Client: The target is the DUF5675 domain-containing protein from Termititenax aidoneus.

Target sequence: MTHFIYNGLPQPQYKIPTTRGKFKVFRDDGTLDFMVEAISGGAGKGALPSGEYIARGFYDTDDPAMSRYGIGFFIRLEPQFETDRTDLLIHLDGGKLGGLGCICLLPQDAPTNIDEVNRTMDRLGNIMVASLDGVRLTVA

Starting minibinder: MRVFDEFLSYAEAQLRKLRAAAARGASRRELREIKDEFFDEFEDFVREMPRLVRDPAEREELEERFRETGLYFLSEYQAAVRAQ

Predicted starting complex, target first:
């Protein structure tokens, strides 16, 4: 099964717990398909707690915090552990840091490279639609 | 596969709706609403599939057909949005 891993390292310059690192997508045979730089935290209740999640859905949005070049999307995260955190997402970074515990994707050269944003959106959209039971995400 | 035939008829209707909206220059919001409605029904059908189809081999075949239909609709939606 395709699965995701987010490996974020603490960013001590932020007042709220924040991590930055790689969002990795693995094929069902365990090989790396692709990875995208990502940040979690920066605002709200801080970075995603470590643990297992199920990623489900693929939603378009006009929210400027989740959009670049008029292209915006998010994926919902369902924690597989007890937590009071709600509305957890993977989404595209719109150029302002801050998600309420979200994983904000930063495709390579996103500010100047609409093709890379589109490719990332297409890859994730296809994965989410094809994965009828959702995609496992491990937040390390 | 009676379940898939019903879904396919629905999917074809929604695809026609999407294409008609794109042809008249509908907003991205309207196109998104059509896509969201389609995938809400898609998820409902997938969720109910284990109760409607007991044979695991038949269920796996049905899942592949849903997957193919879903991926096709997504591709058409993305093309429509990018053309706006």
């Amino acid at each position: 099964m395709t699965h995701f891993i987010y490996n974020g390292l603490p960013q001590p310059q932020y007042k709220i717990p924040t991590t930055r690192g790689k969002f990795k997508v693995f094929r069902d045979d365990g090989t790396l398909d692709f990875m995208v730089e990502a940040i979690s935290g920066g605002a709200g209740k801080g970075a995603l707690p470590s643990g297992e999640y199920i990623a489900r859905g693929f939603y378009d949005t006009d929210d400027p915090a989740m959009s670049r070049y008029g292209i915006g999307f998010f994926i919902r995260l369902e924690p597989q552990f007890e937590t009071d955190r709600t509305d957890l997402l993977i989404h595209l970074d719109g150029g302002k840091l801050g998600g309420l515990g979200c994983i904000c994707l930063l495709p390579q050269d996103a500010p100047t490279n609409i093709d890379e944003v589109n490719r990332t959106m297409d890859r994730l959209g296809n994965i989410m639609v094809a994965s009828l039971d959702g995609v496992r995400l491990t937040v390390a | 596969m009676r379940v898939f035939d019903e879904f396919l008829s629905y999917a074809e209707a929604q695809l026609r709706k999407l294409r008609a909206a794109a042809a008249r220059g509908a907003s991205r919001r309207e196109l998104r609403e059509i896509k969201d409605e389609f995938f809400d029904e898609f998820e409902d059908f997938v969720r109910e599939m284990p109760r409607l189809v007991r044979d695991p081999a038949e269920r796996e075949e049905l899942e592949e057909r849903f997957r193919e239909t879903g991926l096709y609709f997504l591709s058409e939606y993305q093309a429509a949005v990018r053309a706006q």

Every structure and outcome here comes from computation rather than measurement.

With the starting design as the reference, what does K35M/F39L/E63Y do to the binder?

Consultant: It is predicted to be very harmful. In binder helix 2, K35 forms a salt bridge with target D60 and hydrogen-bonds to the backbone of target F58, while F39 rests against target V129. In helix 3, binder E63 lies against target L132. The variant cannot be placed reliably on the target, and no single edit can be blamed.

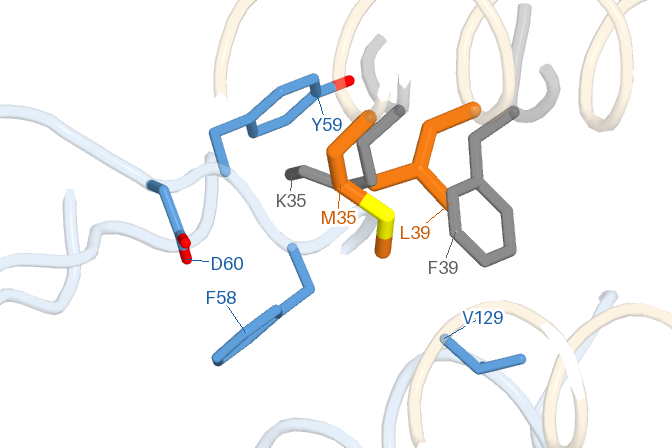
Binder edits K35M/F39L, with old side chains in gray and new ones in orange, beside target F58, Y59, D60 and V129 in blue. These views use one predicted model apiece and draw its polar contacts as dashes; the text follows the consensus of the predictions, so the two can differ.

Client: What about Q78E, in helix 3?

Consultant: It is computed to be strongly unfavorable. Binder Q78 hydrogen-bonds to target D122, and with glutamate no dependable complex emerges. A likely reason is that a neutral hydrogen-bond donor becomes a negative charge facing another negative charge.

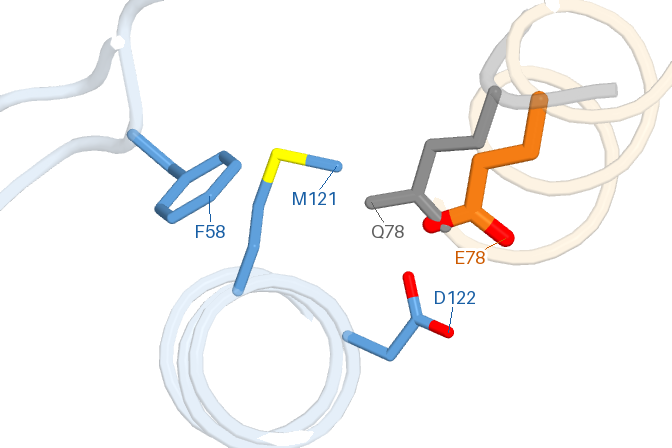
Binder edit Q78E with target F58, M121 and D122.

Client: How does F42V/E63L fare?

Consultant: It is predicted to impair binding severely. Binder F42 and E63 meet target L132 from different helices, and the variant's placement is uncertain. Valine may be too short to replace the aromatic ring, but this trial does not separate the edits.

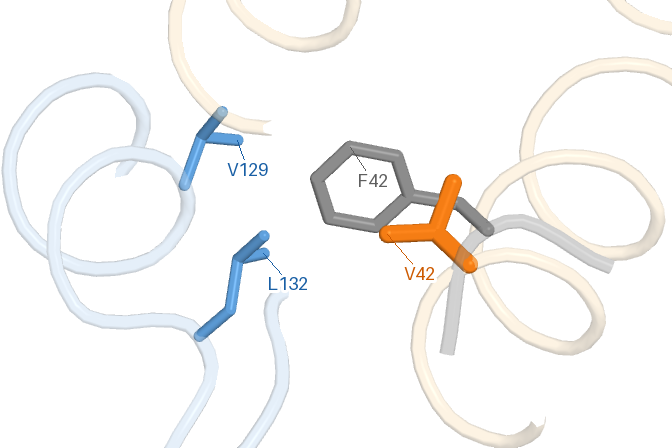
Binder edit F42V with target V129 and L132.

Client: And R67E, in helix 3?

Consultant: That edit is predicted to be very harmful. Binder R67 lies against target A130 and hydrogen-bonds to its backbone. Glutamate is shorter, reverses the charge and cannot donate such a bond, which may explain why no trustworthy arrangement is found.

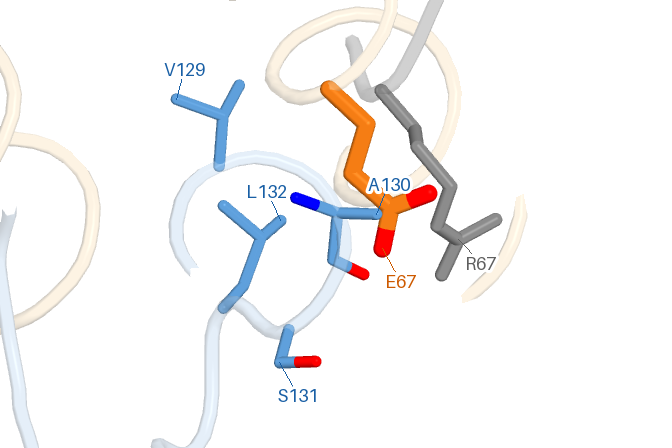
Binder edit R67E with target V129, A130, S131 and L132.

Client: What does R67L do at the same position?

Consultant: Leucine is also computed to be strongly unfavorable, again without a reliable complex. It adds no negative charge, so charge reversal alone cannot explain both results. The position seems to need arginine's reach, positive charge or backbone bond to target A130.

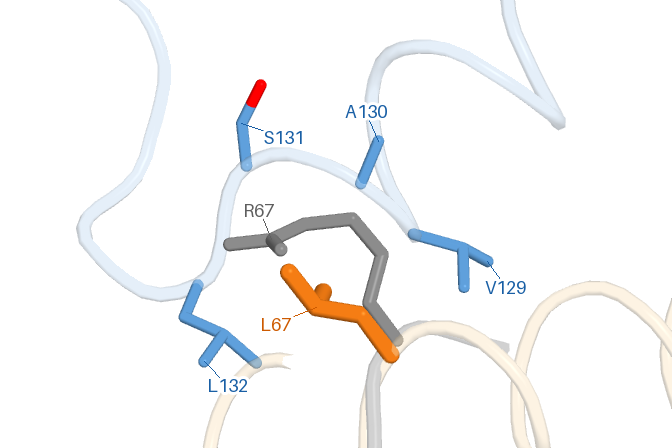
Binder edit R67L with target V129, A130, S131 and L132.

Client: What happens with F42W/R82S?

Consultant: The pair is predicted to be harmful. Binder W42 keeps target L132 and reaches V129 too, and binder R67 gains contact with target L132. However, serine gives up binder R82's salt bridge to target D122 and its contact with N118, while binder R28 loses its backbone bond to target G70. These polar losses may outweigh the extra packing, though neither edit is tested alone.

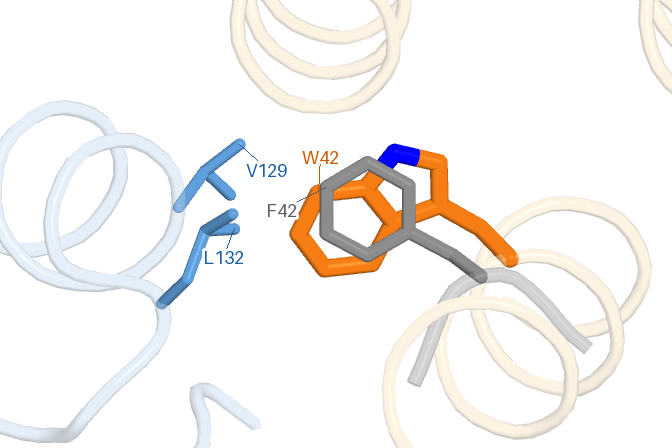
Binder edit F42W with target V129 and L132.

Client: How about R32Y, in helix 2?

Consultant: It is predicted to be harmless, with no clear gain, so the reference stays. Binder R32 touches target D60 and forms a salt bridge with D62. Tyrosine lies against target D60 and T61 and hydrogen-bonds to the side chain and backbone of D62, while binder R29 takes over the salt bridge. Binder D36 meets target Y59 but also nears the like-charged D60. The gains and costs may cancel.

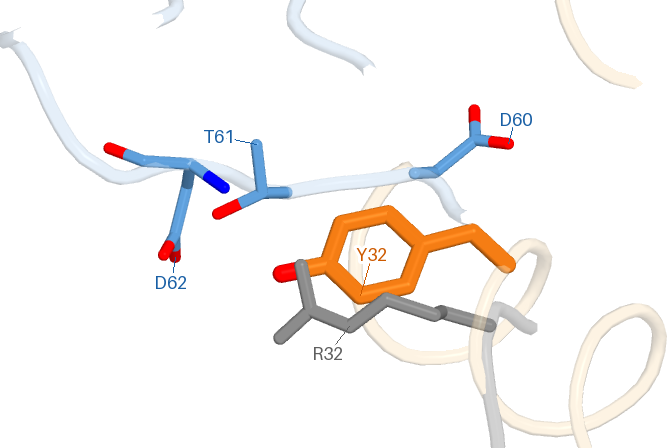
Binder edit R32Y with target D60, T61 and D62.

Client: What comes of R29K/E43L, both in helix 2?

Consultant: This combination is computed to be unfavorable. Neither arginine nor lysine at binder position 29 holds a lasting contact, and position 43 only grazes target G57 and Y59 before and after. The contacts do not explain the decline.

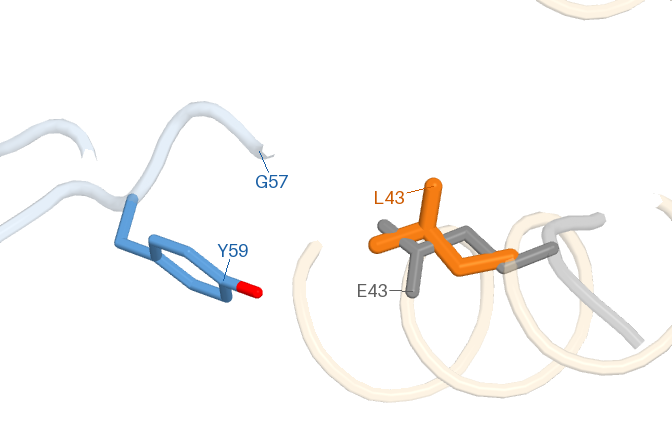
Binder edit E43L with target G57 and Y59.

Client: And L74N, in helix 3?

Consultant: It is predicted to impair binding. Binder L74 covers target G125 and V129. Asparagine keeps V129 and hydrogen-bonds to target N126 but leaves G125, while binder R82 adds a bond to target N118. This patch of target helix probably suits nonpolar cover better than an amide, which is costly to remove from water.

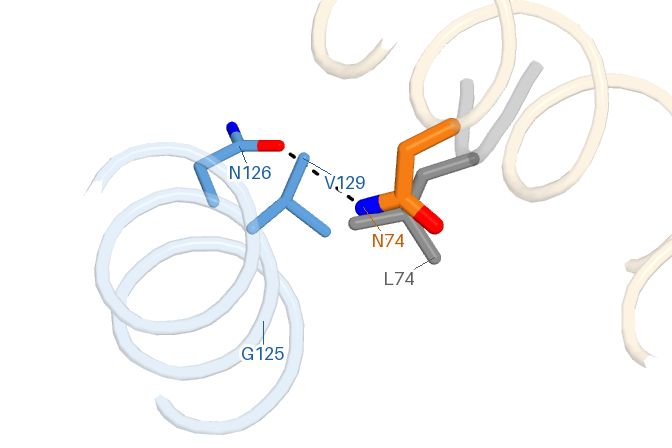
Binder edit L74N with target G125, N126 and V129.

Client: What is the outcome of R67Q/L71Q/R82L, all along helix 3?

Consultant: Together they are predicted to be very harmful. In the reference, binder R67 bonds to the backbone of target A130, binder L71 nestles against target N126, V129 and A130, and binder R82 pairs with target D122. The variant has no credible placement. Removing positive charges and a hydrophobic side chain could all contribute.

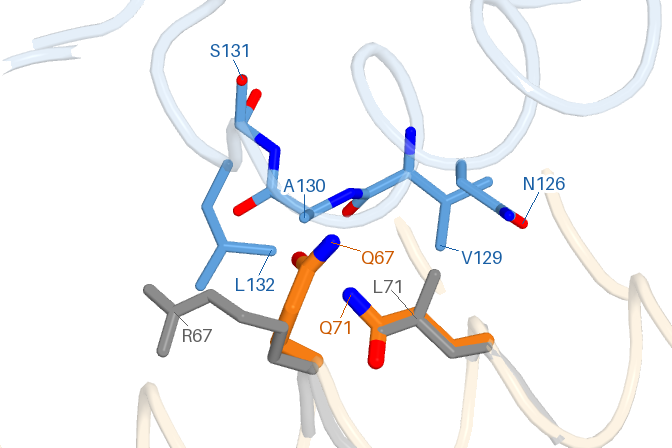
Binder edits R67Q/L71Q, overlaid on the earlier design's pose, with target N126, V129, A130, S131 and L132.

Client: How does F39I do on its own?

Consultant: It is computed to be strongly unfavorable. Binder F39 contacts target V129, whereas isoleucine contacts target Y59 instead. Binder F42 picks up V129 and binder E43 bonds to the backbone of target G57, without making up the loss. A shorter, branched side chain apparently cannot fill the ring's place.

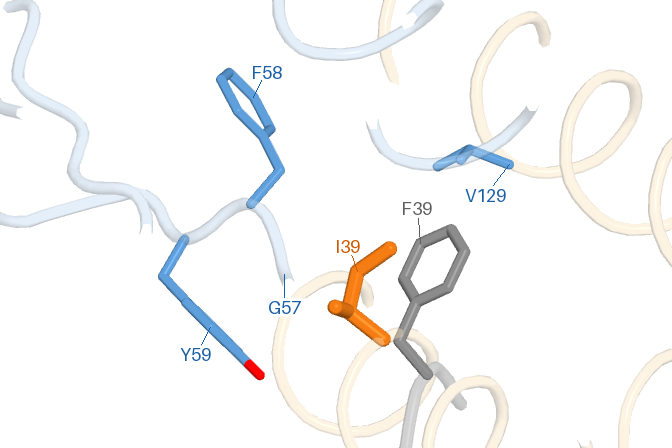
Binder edit F39I with target G57, F58, Y59 and V129.

Client: What about R28K/E43D, in helix 2?

Consultant: This pair is predicted to improve binding, and it becomes the reference. Binder R28's backbone bond to target G70 gives way to a glancing touch from lysine. Binder E43 skims target G57 and Y59, while the shorter aspartate has no persistent contact. Both edits preserve charge, and the contacts do not account for the gain.

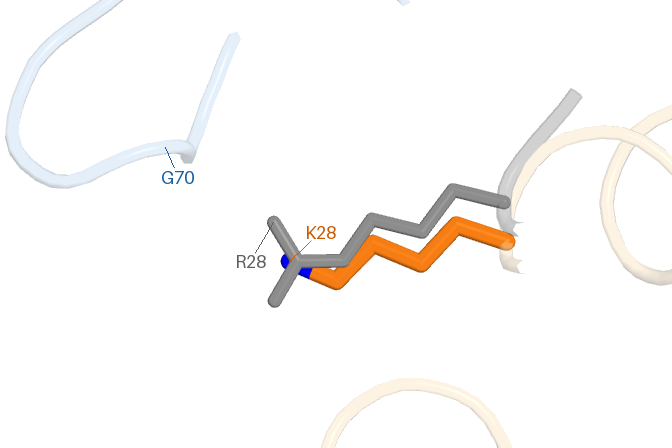
Binder edit R28K with target G70.

Client: On that reference, what does R67F/L71S/L74N do?

Consultant: It is predicted to be very harmful. These binder positions normally cover target G125, N126, V129 and A130, and the variant cannot be positioned with confidence. Phenylalanine lacks arginine's hydrogen-bonding tip, and both leucines become polar, so the fit against this target helix plausibly breaks down.

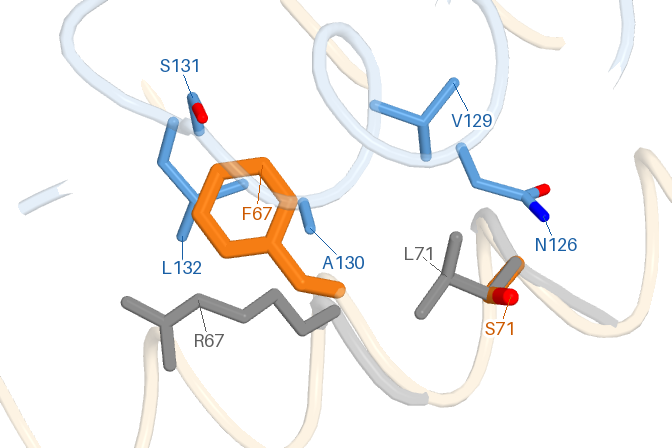
Binder edits R67F/L71S, overlaid on the earlier design's pose, with target N126, V129, A130, S131 and L132.

Client: And E63R, in helix 3?

Consultant: It is computed to be favorable and is carried forward. Binder E63 lies against target L132 but puts a negative charge near target D133. Arginine keeps the L132 contact and forms a salt bridge with D133. Turning repulsion into attraction probably explains the gain, even though binder L74 loses contact with target V129.

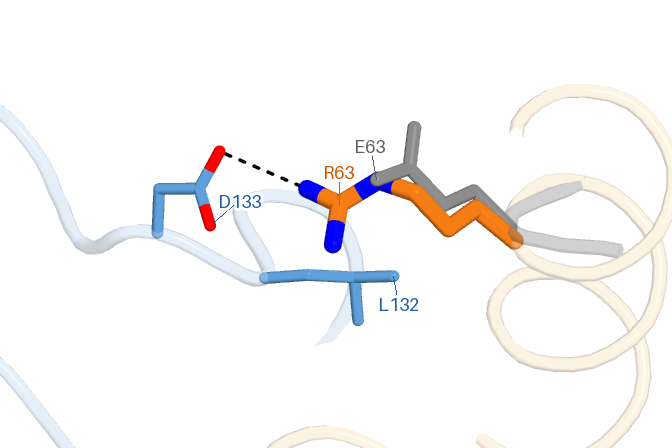
Binder edit E63R with target L132 and D133.

Client: How does D36N/F39A/R67I fare?

Consultant: It is predicted to impair binding greatly. Binder N36 gains a backbone bond to target D60, and binder R29, R32 and K35 add contacts around target D60 and D62. But binder A39 touches target Y59 in place of V129, and binder I67 stays against target A130 and L132 without the backbone bond. Losing the ring and the arginine likely dominates, in line with the earlier single edits.

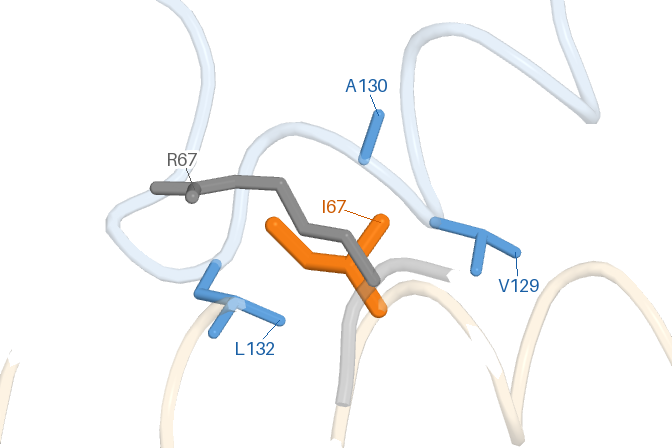
Binder edit R67I with target V129, A130 and L132.

Client: What happens with R29K/K35Y/D36H, all in helix 2?

Consultant: The set is predicted to be helpful and joins the reference. Binder Y35 keeps the backbone bond to target F58 but gives up lysine's salt bridge to target D60, which now pairs with binder K28 and R32. Where binder D36 has no stable contact, histidine lies against target Y59 and D60 and bonds to the D60 backbone. Binder position 29 loses its faint touch on target D62, and binder L74 regains target V129. Replacing an acid beside this acidic strand may help, but the credit belongs to the set.

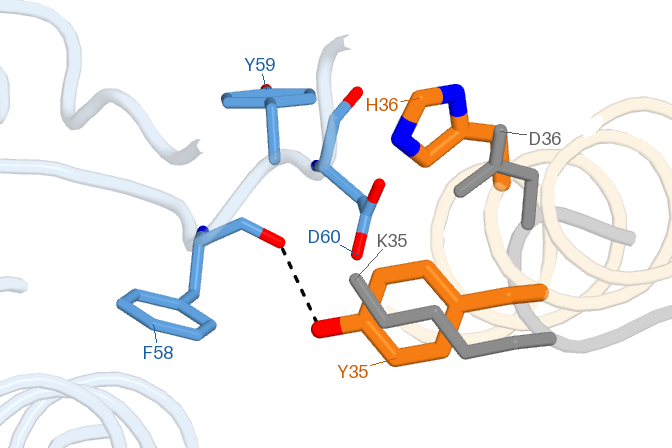
Binder edits K35Y/D36H with target F58, Y59 and D60.

Client: What does D43L do?

Consultant: It is computed to be strongly unfavorable. Binder D43 holds no lasting contact, and leucine only brushes target Y59. Binder F39 gains contacts with target G57, F58 and Y59, while binder R82 loses a hydrogen bond to target N118. Direct contacts explain little here; a hydrophobic side chain at this edge may shift how the binder sits.

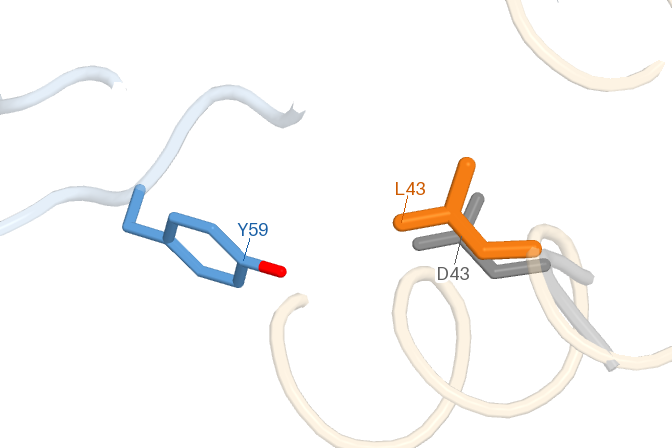
Binder edit D43L with target Y59.

Client: How about K28Y/Y77N, in helices 2 and 3?

Consultant: That pair is predicted to be very harmful. Binder K28 has a salt bridge to target D60 and a backbone bond to G70, whereas tyrosine offers only a hydrogen bond to D60. Binder Y77 leans on and bonds to target D60, which asparagine scarcely reaches, and binder H36 stops packing there too. New contacts from binder Y35 to target F58 and binder Q78 to target D122 do not compensate. Uncovering target D60 is a plausible cause.

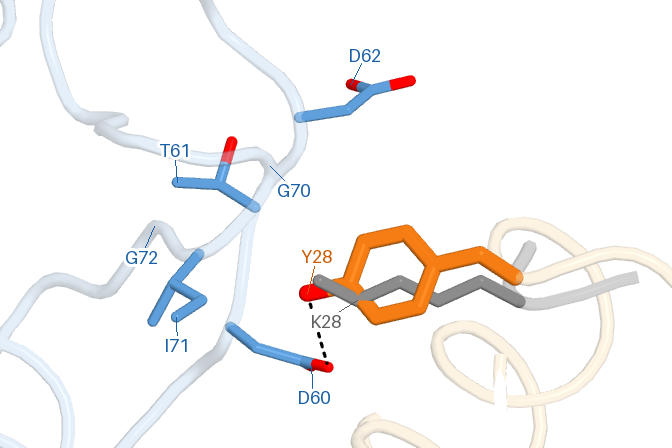
Binder edit K28Y with target D60, T61, D62, G70, I71 and G72.

Client: And D43L/P50L, in helix 2?

Consultant: It is predicted to impair binding severely. Binder L43 makes only faint contact with target G57, Y59 and L132, and position 50 has no consistent contact either way. Binder F39 gains target G57 and Y59, and binder D40 bonds to Y59. Meanwhile, binder K28 loses target D60 and G70, and binder H36 no longer packs against D60. D43L alone is already strongly unfavorable, so the role of P50L is unclear.

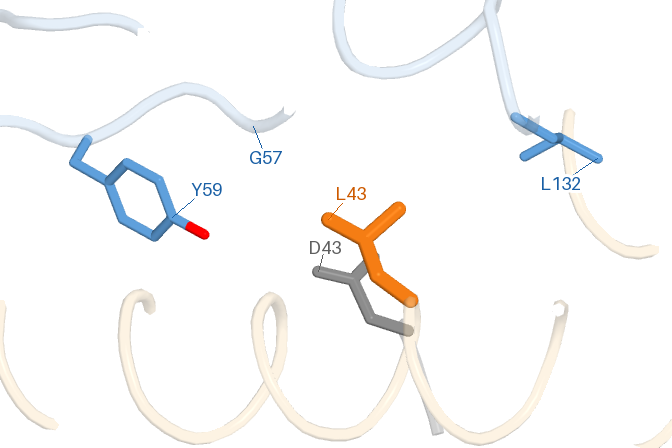
Binder edit D43L with target G57, Y59 and L132.

Client: Which design comes out best overall?

Consultant: The one carrying R28K/R29K/K35Y/D36H/E43D/E63R. It is computed to be far more favorable than the start, and its interface is predicted with confidence.

Final sequence: MRVFDEFLSYAEAQLRKLRAAAARGASKKELREIYHEFFDEFDDFVREMPRLVRDPAEREELRERFRETGLYFLSEYQAAVRAQ

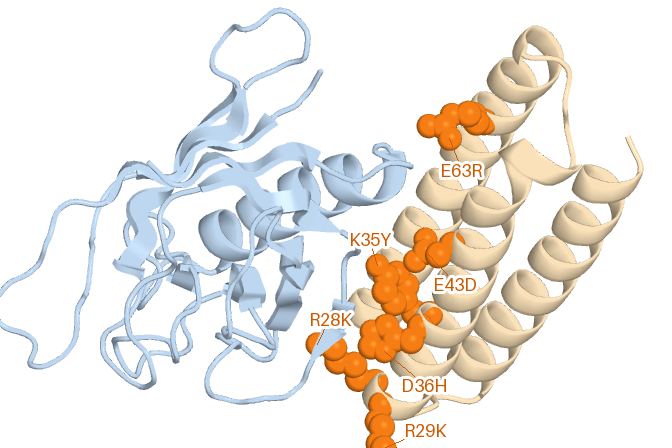
The whole final complex, with the target in pale blue, the binder in pale orange and side chains that differ from the start as orange spheres.

Client: What does this target want from a binder?

Consultant: The predictions favor a hydrophobic center flanked by positive charges and hydrogen-bond donors. In the center, they favor phenylalanine at binder position 39 against target V129, binder F42 and V46 against target L132, and binder L71 and L74 along the target helix from G125 to A130. Binder position 67 is best left as arginine, which both packs and bonds to the backbone of target A130.

Around the acidic target D60 and D62, the favored arrangement has binder K28 and R32 supplying positive charge, H36 and Y77 supplying rings that hydrogen-bond, and Y35 bonding to the nearby backbone of target F58. Arginines at binder positions 63 and 82 pair with target D133 and D122, respectively. Of the retained edits, only E63R is tested alone.

The predictions argue against acids at binder positions 63, 67 and 78, smaller aliphatic residues at 39, and polar replacements for the central leucines. They also disfavor leucine at binder position 43, where the best design has aspartate despite its lack of direct contact, and combined edits that strip partners from target D60.